Editing an antibody against YqjI

The target is the transcriptional regulator YqjI from Eubacteriales, possibly a single domain of it: MANRNLYRIEMLILKVLEEDDCYGYQLTQTIKEKTGGQIVLKEGTLYPVLYRLLDQGFITDRKELVGRRQTRVYYHLEPAGKEHLDKLIEDYYGLVDAIQCILGSR

The starting antibody Fv, with heavy and light chains each numbered sequentially, is: VH: QVQLVQSGAEVKKPGSSVKVSCKASGGTISEYGISWVRQAPGQGLEWMGGIFPIFDSTNYAQKFQGRVTITADESTSTAYMELSSLRSEDTAVYYCARQDAYLGVPTGFDIWGQGTMVTVSS VL: DIQMTQSPSTLSASVGDRVTITCRASQSILNMLAWYQQKPGKAPKLLIYKASSLQSGVPSRFSGSGSGTEFTLTISSLQPDDFATYYCQQYFSYPYTFGGGTKVEIK

The two are predicted to dock like this:
């Protein structure tokens, strides 16, 4: 019933990846830090979105061996993903502007 | 090699509680999900719930909500599952199982404990 | 809850046969599906994750395919060690759910 998703989660993920490749936990931490703790993506939300972005060709992944026994999977923004991000950002601000027409300034 | 070692078999009376432990040897649990899966005699596998400490995430199947508590002690690399108000239908083998979602791509359960038989009899 | 429907429930086969087991999800789970093998008295063993990725140490005669709602596990040439019960499992959303199992028996 309540619409908790004024924004699309993939927009936040793609925006973070625009700056640097990240592994899954790093994405959660970066978004949490940048939003002052207001947005915390848990694994049950994070990974289905990442898998959809992989399937759509908007991101790629790679394994990196860290030390002898740890493998990290880093995600990387592809050019098609950058185009999609730009569209998501445009749509978000378009929606915010439309809502402001009712709520008024500030 | 990481192994999950569970506590031993238990015989319980209806209405009591059981707490099963699952210790990771050769590794830590803080960066992994630990789920609990049970199997009644001659039946299939049933997910009860799980914990992902690094994500501060604990989830329960609705069937067990209110009766099951899953916790983790990172200092001992041990997860626990406590099931209360036991009934004869709770007689089953209880498995703990590990899932990676912190460092890699989420997988199914790549490492399983040996199982703990819990028998509930009047 | 996402229901996982597995078929057949029992399958009789001979060593050397090609065996195919199917699993159907009640809604799309993308490729977030795992296959397990379980022998009597033992814990399940992960065979396949991400619908088609072979777990380390699993023989190459095992393969998985599918995405969305329809998935298959294939054993290209059944070996004596492969007589067991097989389960599919979705890990797309909580609660995680398993298929009902497929028992592969010697003919």
């Amino acid at each position: 019933m309540a619409n908790r998703n004024l924004y699309r989660i993939e927009m936040l993920i793609l925006k973070v990846l625009e700056e640097d490749d990240c592994y899954g936990y790093q994405l959660t931490q970066t978004i949490k830090e940048k939003t002052g703790g207001q947005i915390v993506l848990k694994e049950g939300t994070l990974y289905p979105v990442l898998y959809r972005l992989l399937d759509q060709g908007f991101i790629t992944d790679r394994k990196e061996l860290v030390g002898r026994r740890q493998t990290r999977v880093y995600y990387h923004l592809e050019p098609a993903g950058k185009e999609h991000l730009d569209k998501l950002i445009e749509d978000y601000y378009g929606l915010v502007d439309a809502i402001q027409c009712i709520l008024g300034s500030r | 090699q990481v192994q999950l070692v569970q506590s031993g078999a238990e015989v319980k009376k209806p209405g009591s509680s059981v707490k099963v432990s699952c210790k990771a040897s050769g590794g830590t649990i803080s960066e992994y999900g630990i789920s609990w899966v049970r199997q009644a005699p001659g039946q299939g596998l049933e997910w009860m719930g799980g914990i992902f400490p690094i994500f501060d995430s604990t989830n329960y199947a609705q069937k067990f909500q209110g009766r099951v508590t899953i916790t983790a002690d990172e200092s001992t690399s041990t997860a626990y599952m406590e099931l209360s108000s036991l009934r004869s239908e709770d007689t089953a083998v209880y498995y703990c199982a590990r899932q990676d979602a912190y460092l890699g791509v989420p997988t199914g359960f790549d490492i399983w404990g040996q199982g703990t038989m819990v028998t509930v009899s009047s | 809850d996402i229901q996982m429907t597995q078929s057949p429930s029992t399958l009789s086969a001979s060593v050397g046969d090609r065996v195919t087991i199917t699993c159907r999800a009640s809604q799309s789970i993308l490729n977030m599906l795992a296959w397990y093998q379980q022998k009597p008295g033992k814990a399940p063993k992960l065979l396949i994750y991400k619908a088609s990725s072979l777990q380390s140490g699993v023989p190459s005669r095992f393969s998985g395919s599918g995405s969305g709602t329809e998935f298959t596990l294939t054993i290209s040439s059944l070996q004596p060690d492969d007589f067991a019960t097989y389960y599919c499992q979705q890990y797309f959303s909580y609660p995680y759910t398993f298929g009902g199992g497929t028992k592969v028996e010697i003919k």

Every structure and outcome here is a computer prediction, with no lab measurement behind it.

1. Light F92, in CDR-L3, rests against target P48. Is F92S a favourable edit for predicted binding? No, it is unfavourable, and the starting design remains the parent. No reliable pose emerges, but serine probably offers too little surface to replace a ring lying against proline.

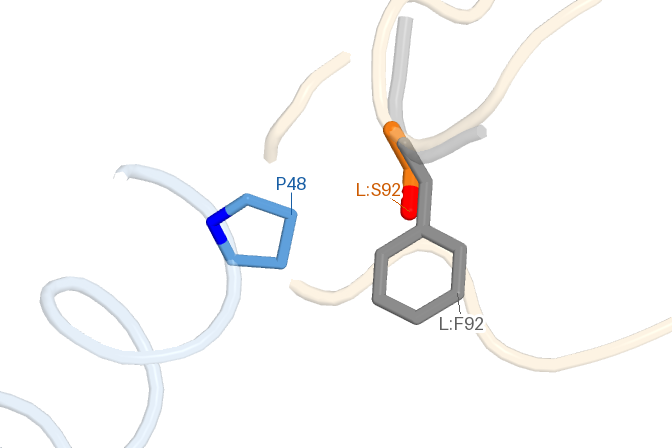
Light F92S beside target P48, with the old side chain gray, the new one orange and target residues blue. Each close-up shows one of several predicted models, with close polar atoms joined by dashes; the description keeps to bonds found in a majority of the models.

2. Heavy I54, in CDR-H2, leans on target Y25. Is the modelled interaction likely to be reinforced by I54Y? No, it is likely undermined, and the edit is dropped. The binder's placement becomes uncertain, perhaps because tyrosine is too bulky for the space beside Y25.

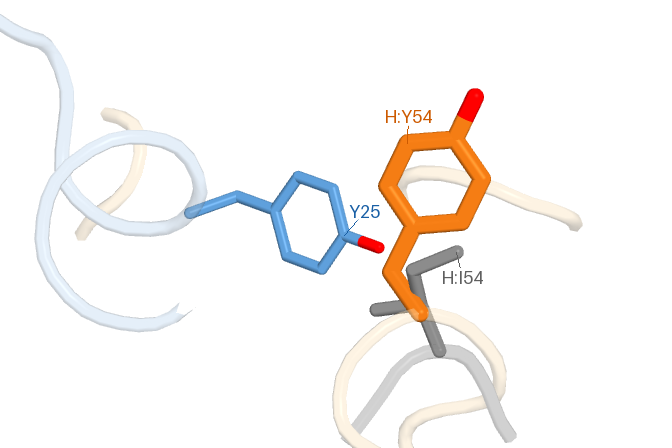
Heavy I54Y beside target Y25.

3. Heavy S57 hydrogen-bonds to target E43, while heavy G104, in CDR-H3, grazes target Y47, T71, V73 and Y75. Is the design with S57M and G104A predicted to bind worse than the parent? Yes, far worse, with no dependable pose. Methionine lacks serine's hydroxyl, and alanine may crowd or stiffen the loop, so either could be responsible.

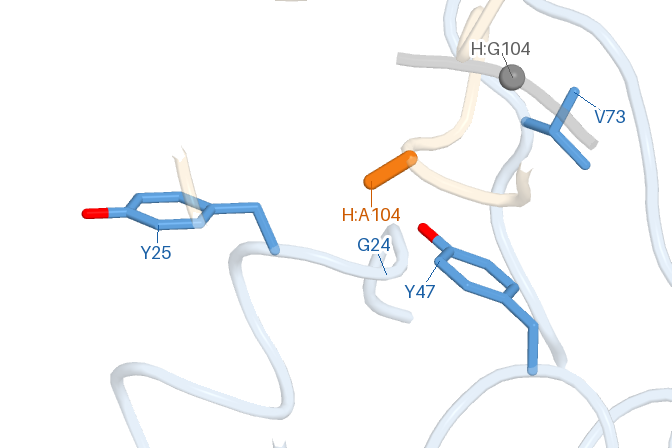
Heavy G104A laid onto the parent's pose, near target G24, Y25, Y47 and V73.

4. Heavy L103 lies against target Q70 and R72 and shares a backbone hydrogen bond with V73, while light F92 meets target P48. Do heavy L103T and light F92Y render the binder less effective in the prediction? No, more effective, and this design becomes the parent. T103 only brushes target T71, R72 and V73, and Y92 keeps the P48 contact. These contacts explain neither the gain nor which edit supplies it.

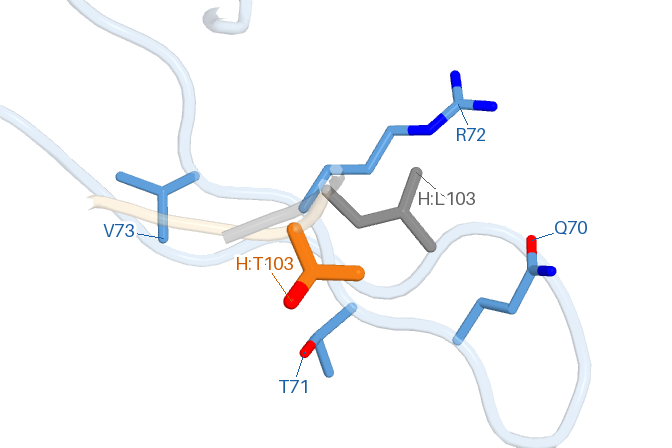
Heavy L103T near target Q70, T71, R72 and V73.

5. Light S93, in CDR-L3, has no consistent contact with the target. Does S93I favour predicted binding? Yes, and it is carried forward. Isoleucine reaches target P48, probably extending the nonpolar cover over this helical proline.

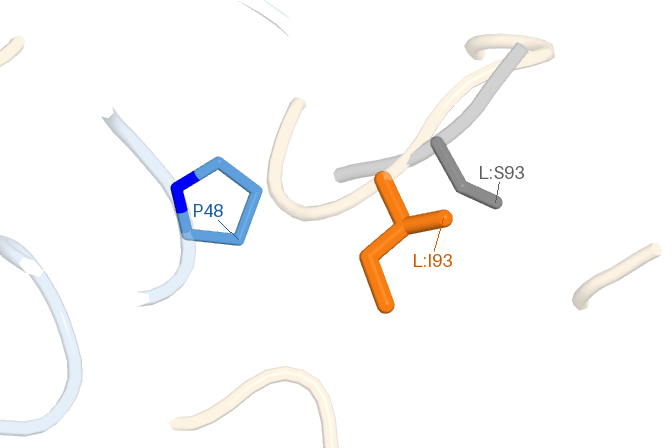
Light S93I beside target P48.

6. In this parent, light Y92 lies against target P48 and Y51 and hydrogen-bonds to R52. Is Y92G likely to strengthen the modelled interaction? No, it is greatly undermined. Glycine hardly reaches P48. Light K50 gains contact with target Y51, but heavy P106 and light L30 lose theirs, and light I93 leaves P48. The ring seems to support its neighbours' contacts too.

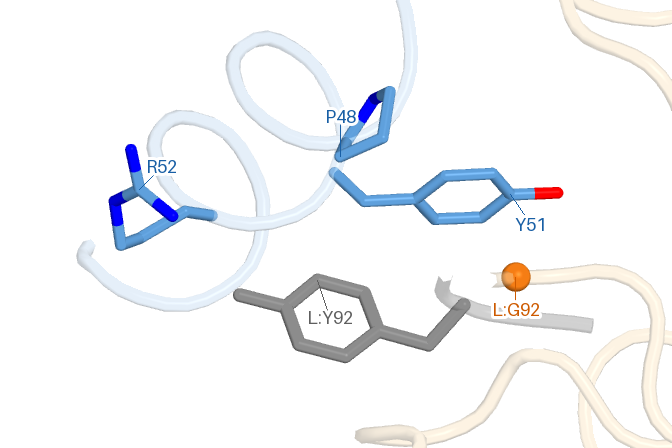
Light Y92G near target P48, Y51 and R52.

7. Light Y92Q replaces that same tyrosine, which touches target P48, Y51 and R52. Is this design expected to bind worse than the parent? Yes, far worse, and its pose is unresolved. Glutamine can form hydrogen bonds, but that apparently cannot make up for a broad, flat ring.

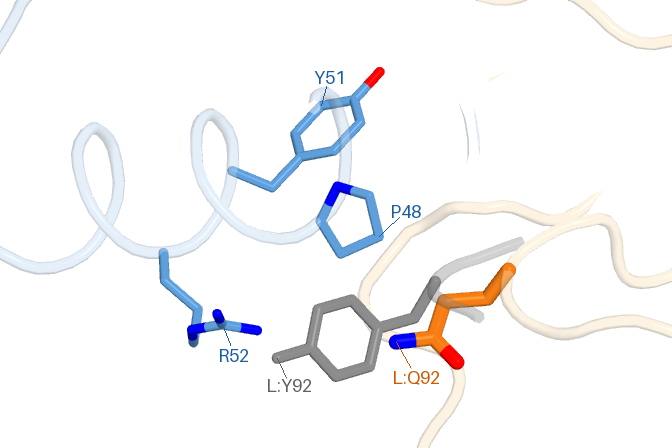
Light Y92Q near target P48, Y51 and R52.

8. Light Y92 hydrogen-bonds to target R52, and both it and light I93 touch P48. Do Y92F and I93M together make predicted binding less effective? Yes, so neither is kept. F92 contacts P48, Y51 and R52 without the hydrogen bond, M93 only skims P48 and R52, and heavy F55 loses target T28. The missing hydroxyl, the looser fit at 93, or both could be the cause.

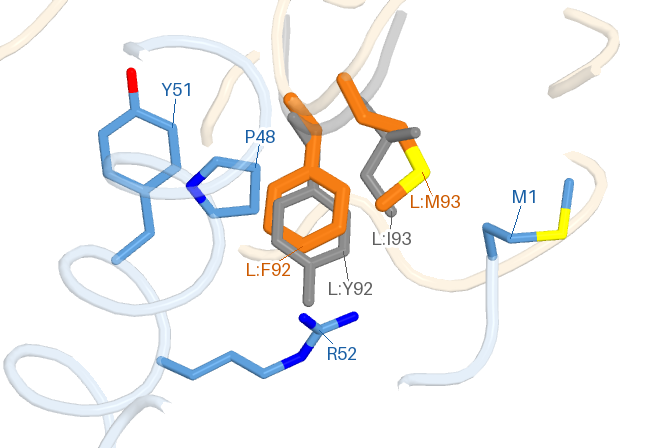
Light Y92F and I93M near target P48, Y51 and R52.

9. Heavy T103 now just grazes target V73, while light Y94 touches target E43 and G44 and hydrogen-bonds to E43. Are heavy T103L and light Y94F favourable for predicted binding? No, strongly unfavourable. L103 brushes target K63 and V73, and heavy F55 gains a backbone hydrogen bond to target K42. F94 keeps both neighbours but cannot hydrogen-bond to E43. That loss is a plausible cause, though the paired edits leave it unproven.

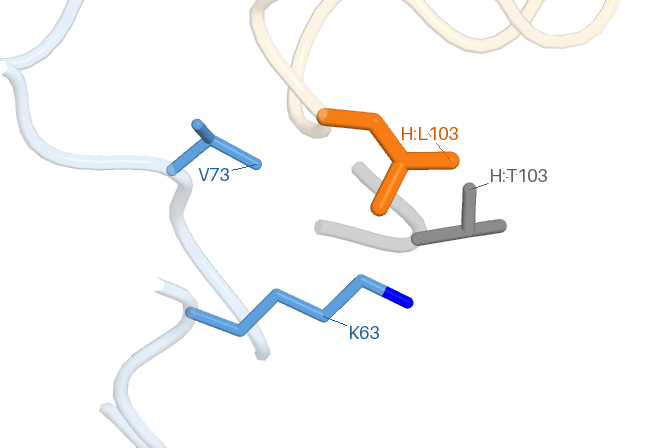
Heavy T103L near target K63 and V73, with the parent laid onto the new pose.

10. Heavy F55, in CDR-H2, nestles among target Y25, T28, K42, E43, L46 and Y47. Is F55I likely to reinforce the modelled interaction? No, it weakens it severely and leaves no trustworthy pose. Isoleucine is also hydrophobic, but its shorter, branched shape probably cannot fill this site.

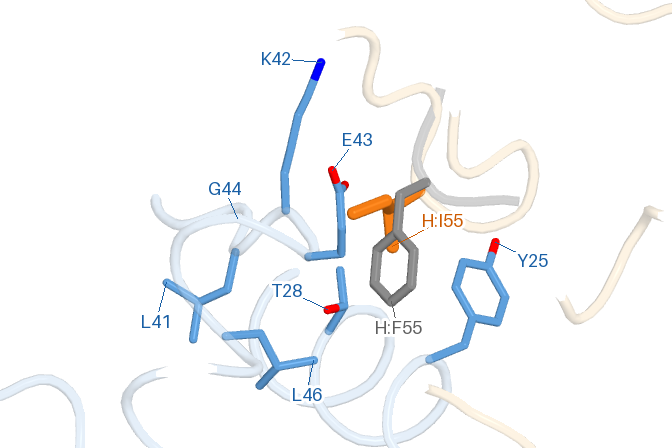
Heavy F55I laid onto the parent's pose, near target Y25, T28, K42, E43 and L46.

11. Light Y92R puts arginine where tyrosine meets target P48, Y51 and R52. Is predicted binding worse than the parent's? Yes, far worse. The binder finds no convincing position. Losing the ring probably hurts again, and the positive charge may repel R52.

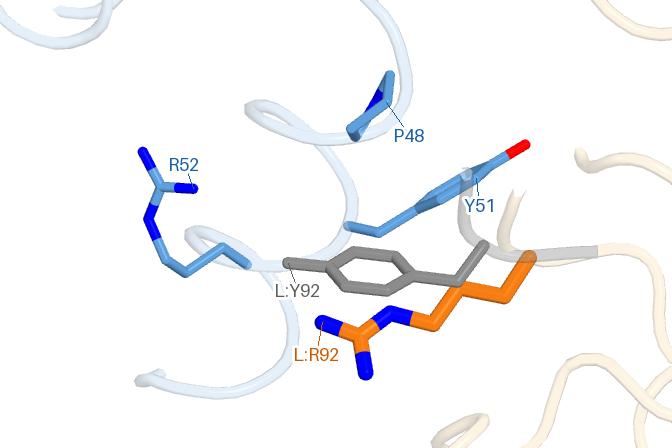
Light Y92R near target P48, Y51 and R52.

12. Heavy T103, in CDR-H3, has only its faint contact with target V73. Does T103N make the modelled binder less effective? No, it is about equally effective, and the parent stays. Asparagine hydrogen-bonds to target R72 and pairs its backbone with that of V73. The new bonds bring no clear gain, perhaps because they merely replace bonds to water.

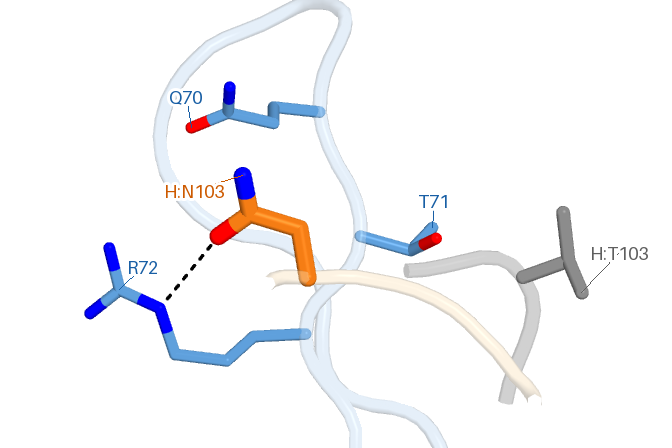
Heavy T103N near target Q70, T71 and R72, with the parent laid onto the new pose.

13. Heavy E31, in CDR-H1, hydrogen-bonds to target Q70, and heavy F55 occupies the site between target Y25 and Y47. Do E31N and F55G favour predicted binding? No, they are highly unfavourable, and the pose is uncertain. Removing the ring is a likely cause, given F55I, but E31N may contribute.

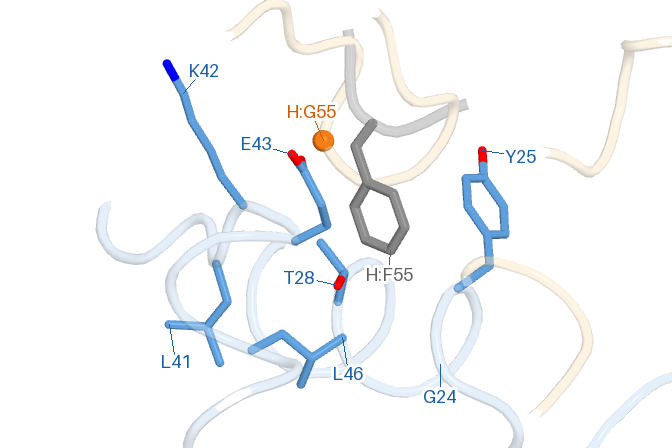
Heavy F55G near target Y25, T28, K42, E43 and L46.

14. Heavy F52 sits against target E43, which heavy F55 also touches in its site beside target Y25 and Y47. Are F52S and F55W likely to reinforce the modelled interaction? No, they undermine it badly. W55 keeps the old contacts and adds target G24 and a backbone hydrogen bond to K42. However, S52 scarcely reaches E43, heavy N59 loses its hydrogen bond to it, and light Y94 no longer presses against it. The looser hold on E43 may explain the result, and either edit could cause it.

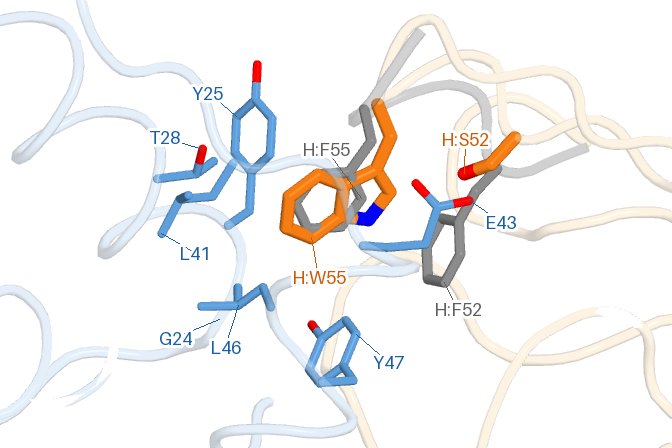
Heavy F52S and F55W near target Y25, T28, E43, L46 and Y47.

15. Heavy A101, in CDR-H3, makes no lasting target contact in the parent. Is the A101K design predicted to bind worse? No, far better, and it becomes the parent. Lysine lies along target Y47 and forms a salt bridge with E43, so both its hydrocarbon stem and its charged tip probably help. Heavy S57 closes on E43, and the backbone of heavy Y102 hydrogen-bonds to that of target V73. Heavy F55 gains target G24 but loses K42 and L46, and heavy D56 loses its backbone bond to K42.

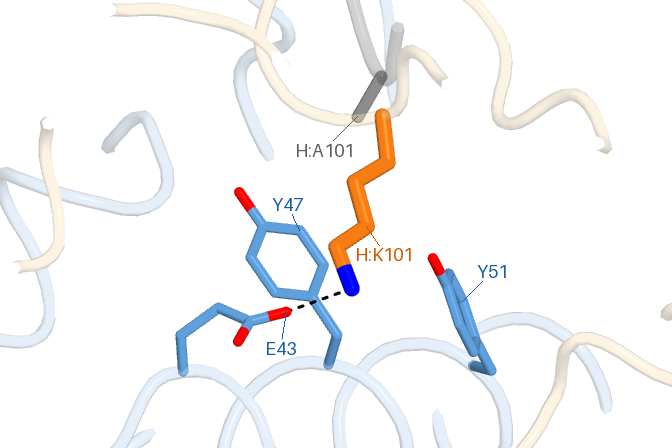
Heavy A101K near target E43, Y47 and Y51.

16. Light Y91, in CDR-L3, only brushes target Y51. Does Y91D render predicted binding less effective? Yes, much less, so it is discarded. Aspartate touches Y51 just as faintly, yet the newly gained contacts of heavy F55 with G24, S57 with E43 and Y102 with V73 vanish. The tyrosine may help position the heavy-chain loops.

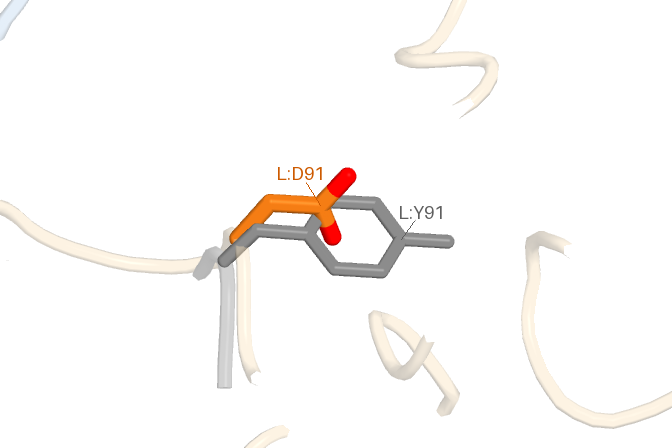
Light Y91D, with no target residue close enough to be drawn.

The best design carries heavy A101K and L103T with light F92Y and S93I. It has a confidently modelled interface and is predicted to bind far better than the start: VH: QVQLVQSGAEVKKPGSSVKVSCKASGGTISEYGISWVRQAPGQGLEWMGGIFPIFDSTNYAQKFQGRVTITADESTSTAYMELSSLRSEDTAVYYCARQDKYTGVPTGFDIWGQGTMVTVSS VL: DIQMTQSPSTLSASVGDRVTITCRASQSILNMLAWYQQKPGKAPKLLIYKASSLQSGVPSRFSGSGSGTEFTLTISSLQPDDFATYYCQQYYIYPYTFGGGTKVEIK

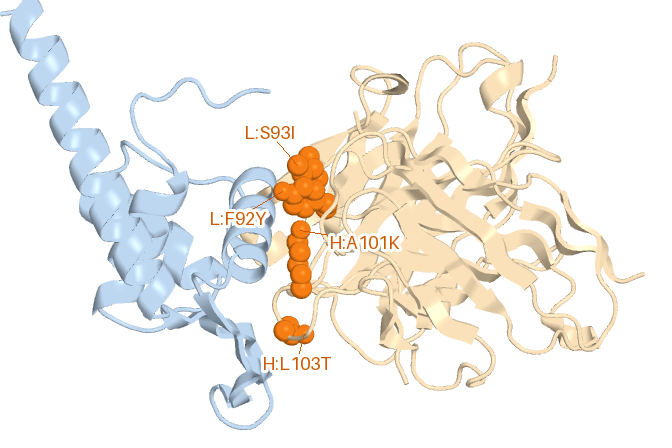
The final complex, with the target pale blue, the binder pale orange and the changed side chains as orange spheres.

The predictions favour a binder that surrounds target E43 with a positive charge at heavy 101, hydroxyls at heavy 57 and light 94, and a ring at heavy 52. Of these, only the lysine is tested alone. Beside target Y25 and Y47, they favour phenylalanine at heavy 55, and isoleucine over tyrosine at heavy 54. The helical patch of target P48, Y51 and R52 suits an aromatic ring at light 92, probably best as tyrosine, with isoleucine at light 93.

Along the target strand from T71 to V73, heavy Y102 makes backbone and side-chain hydrogen bonds and heavy E31 forms a salt bridge with R72, while threonine and asparagine serve comparably at heavy 103. The predictions argue against small or non-aromatic replacements at heavy 55 and light 92, and against aspartate in place of light Y91, however little that tyrosine touches the target.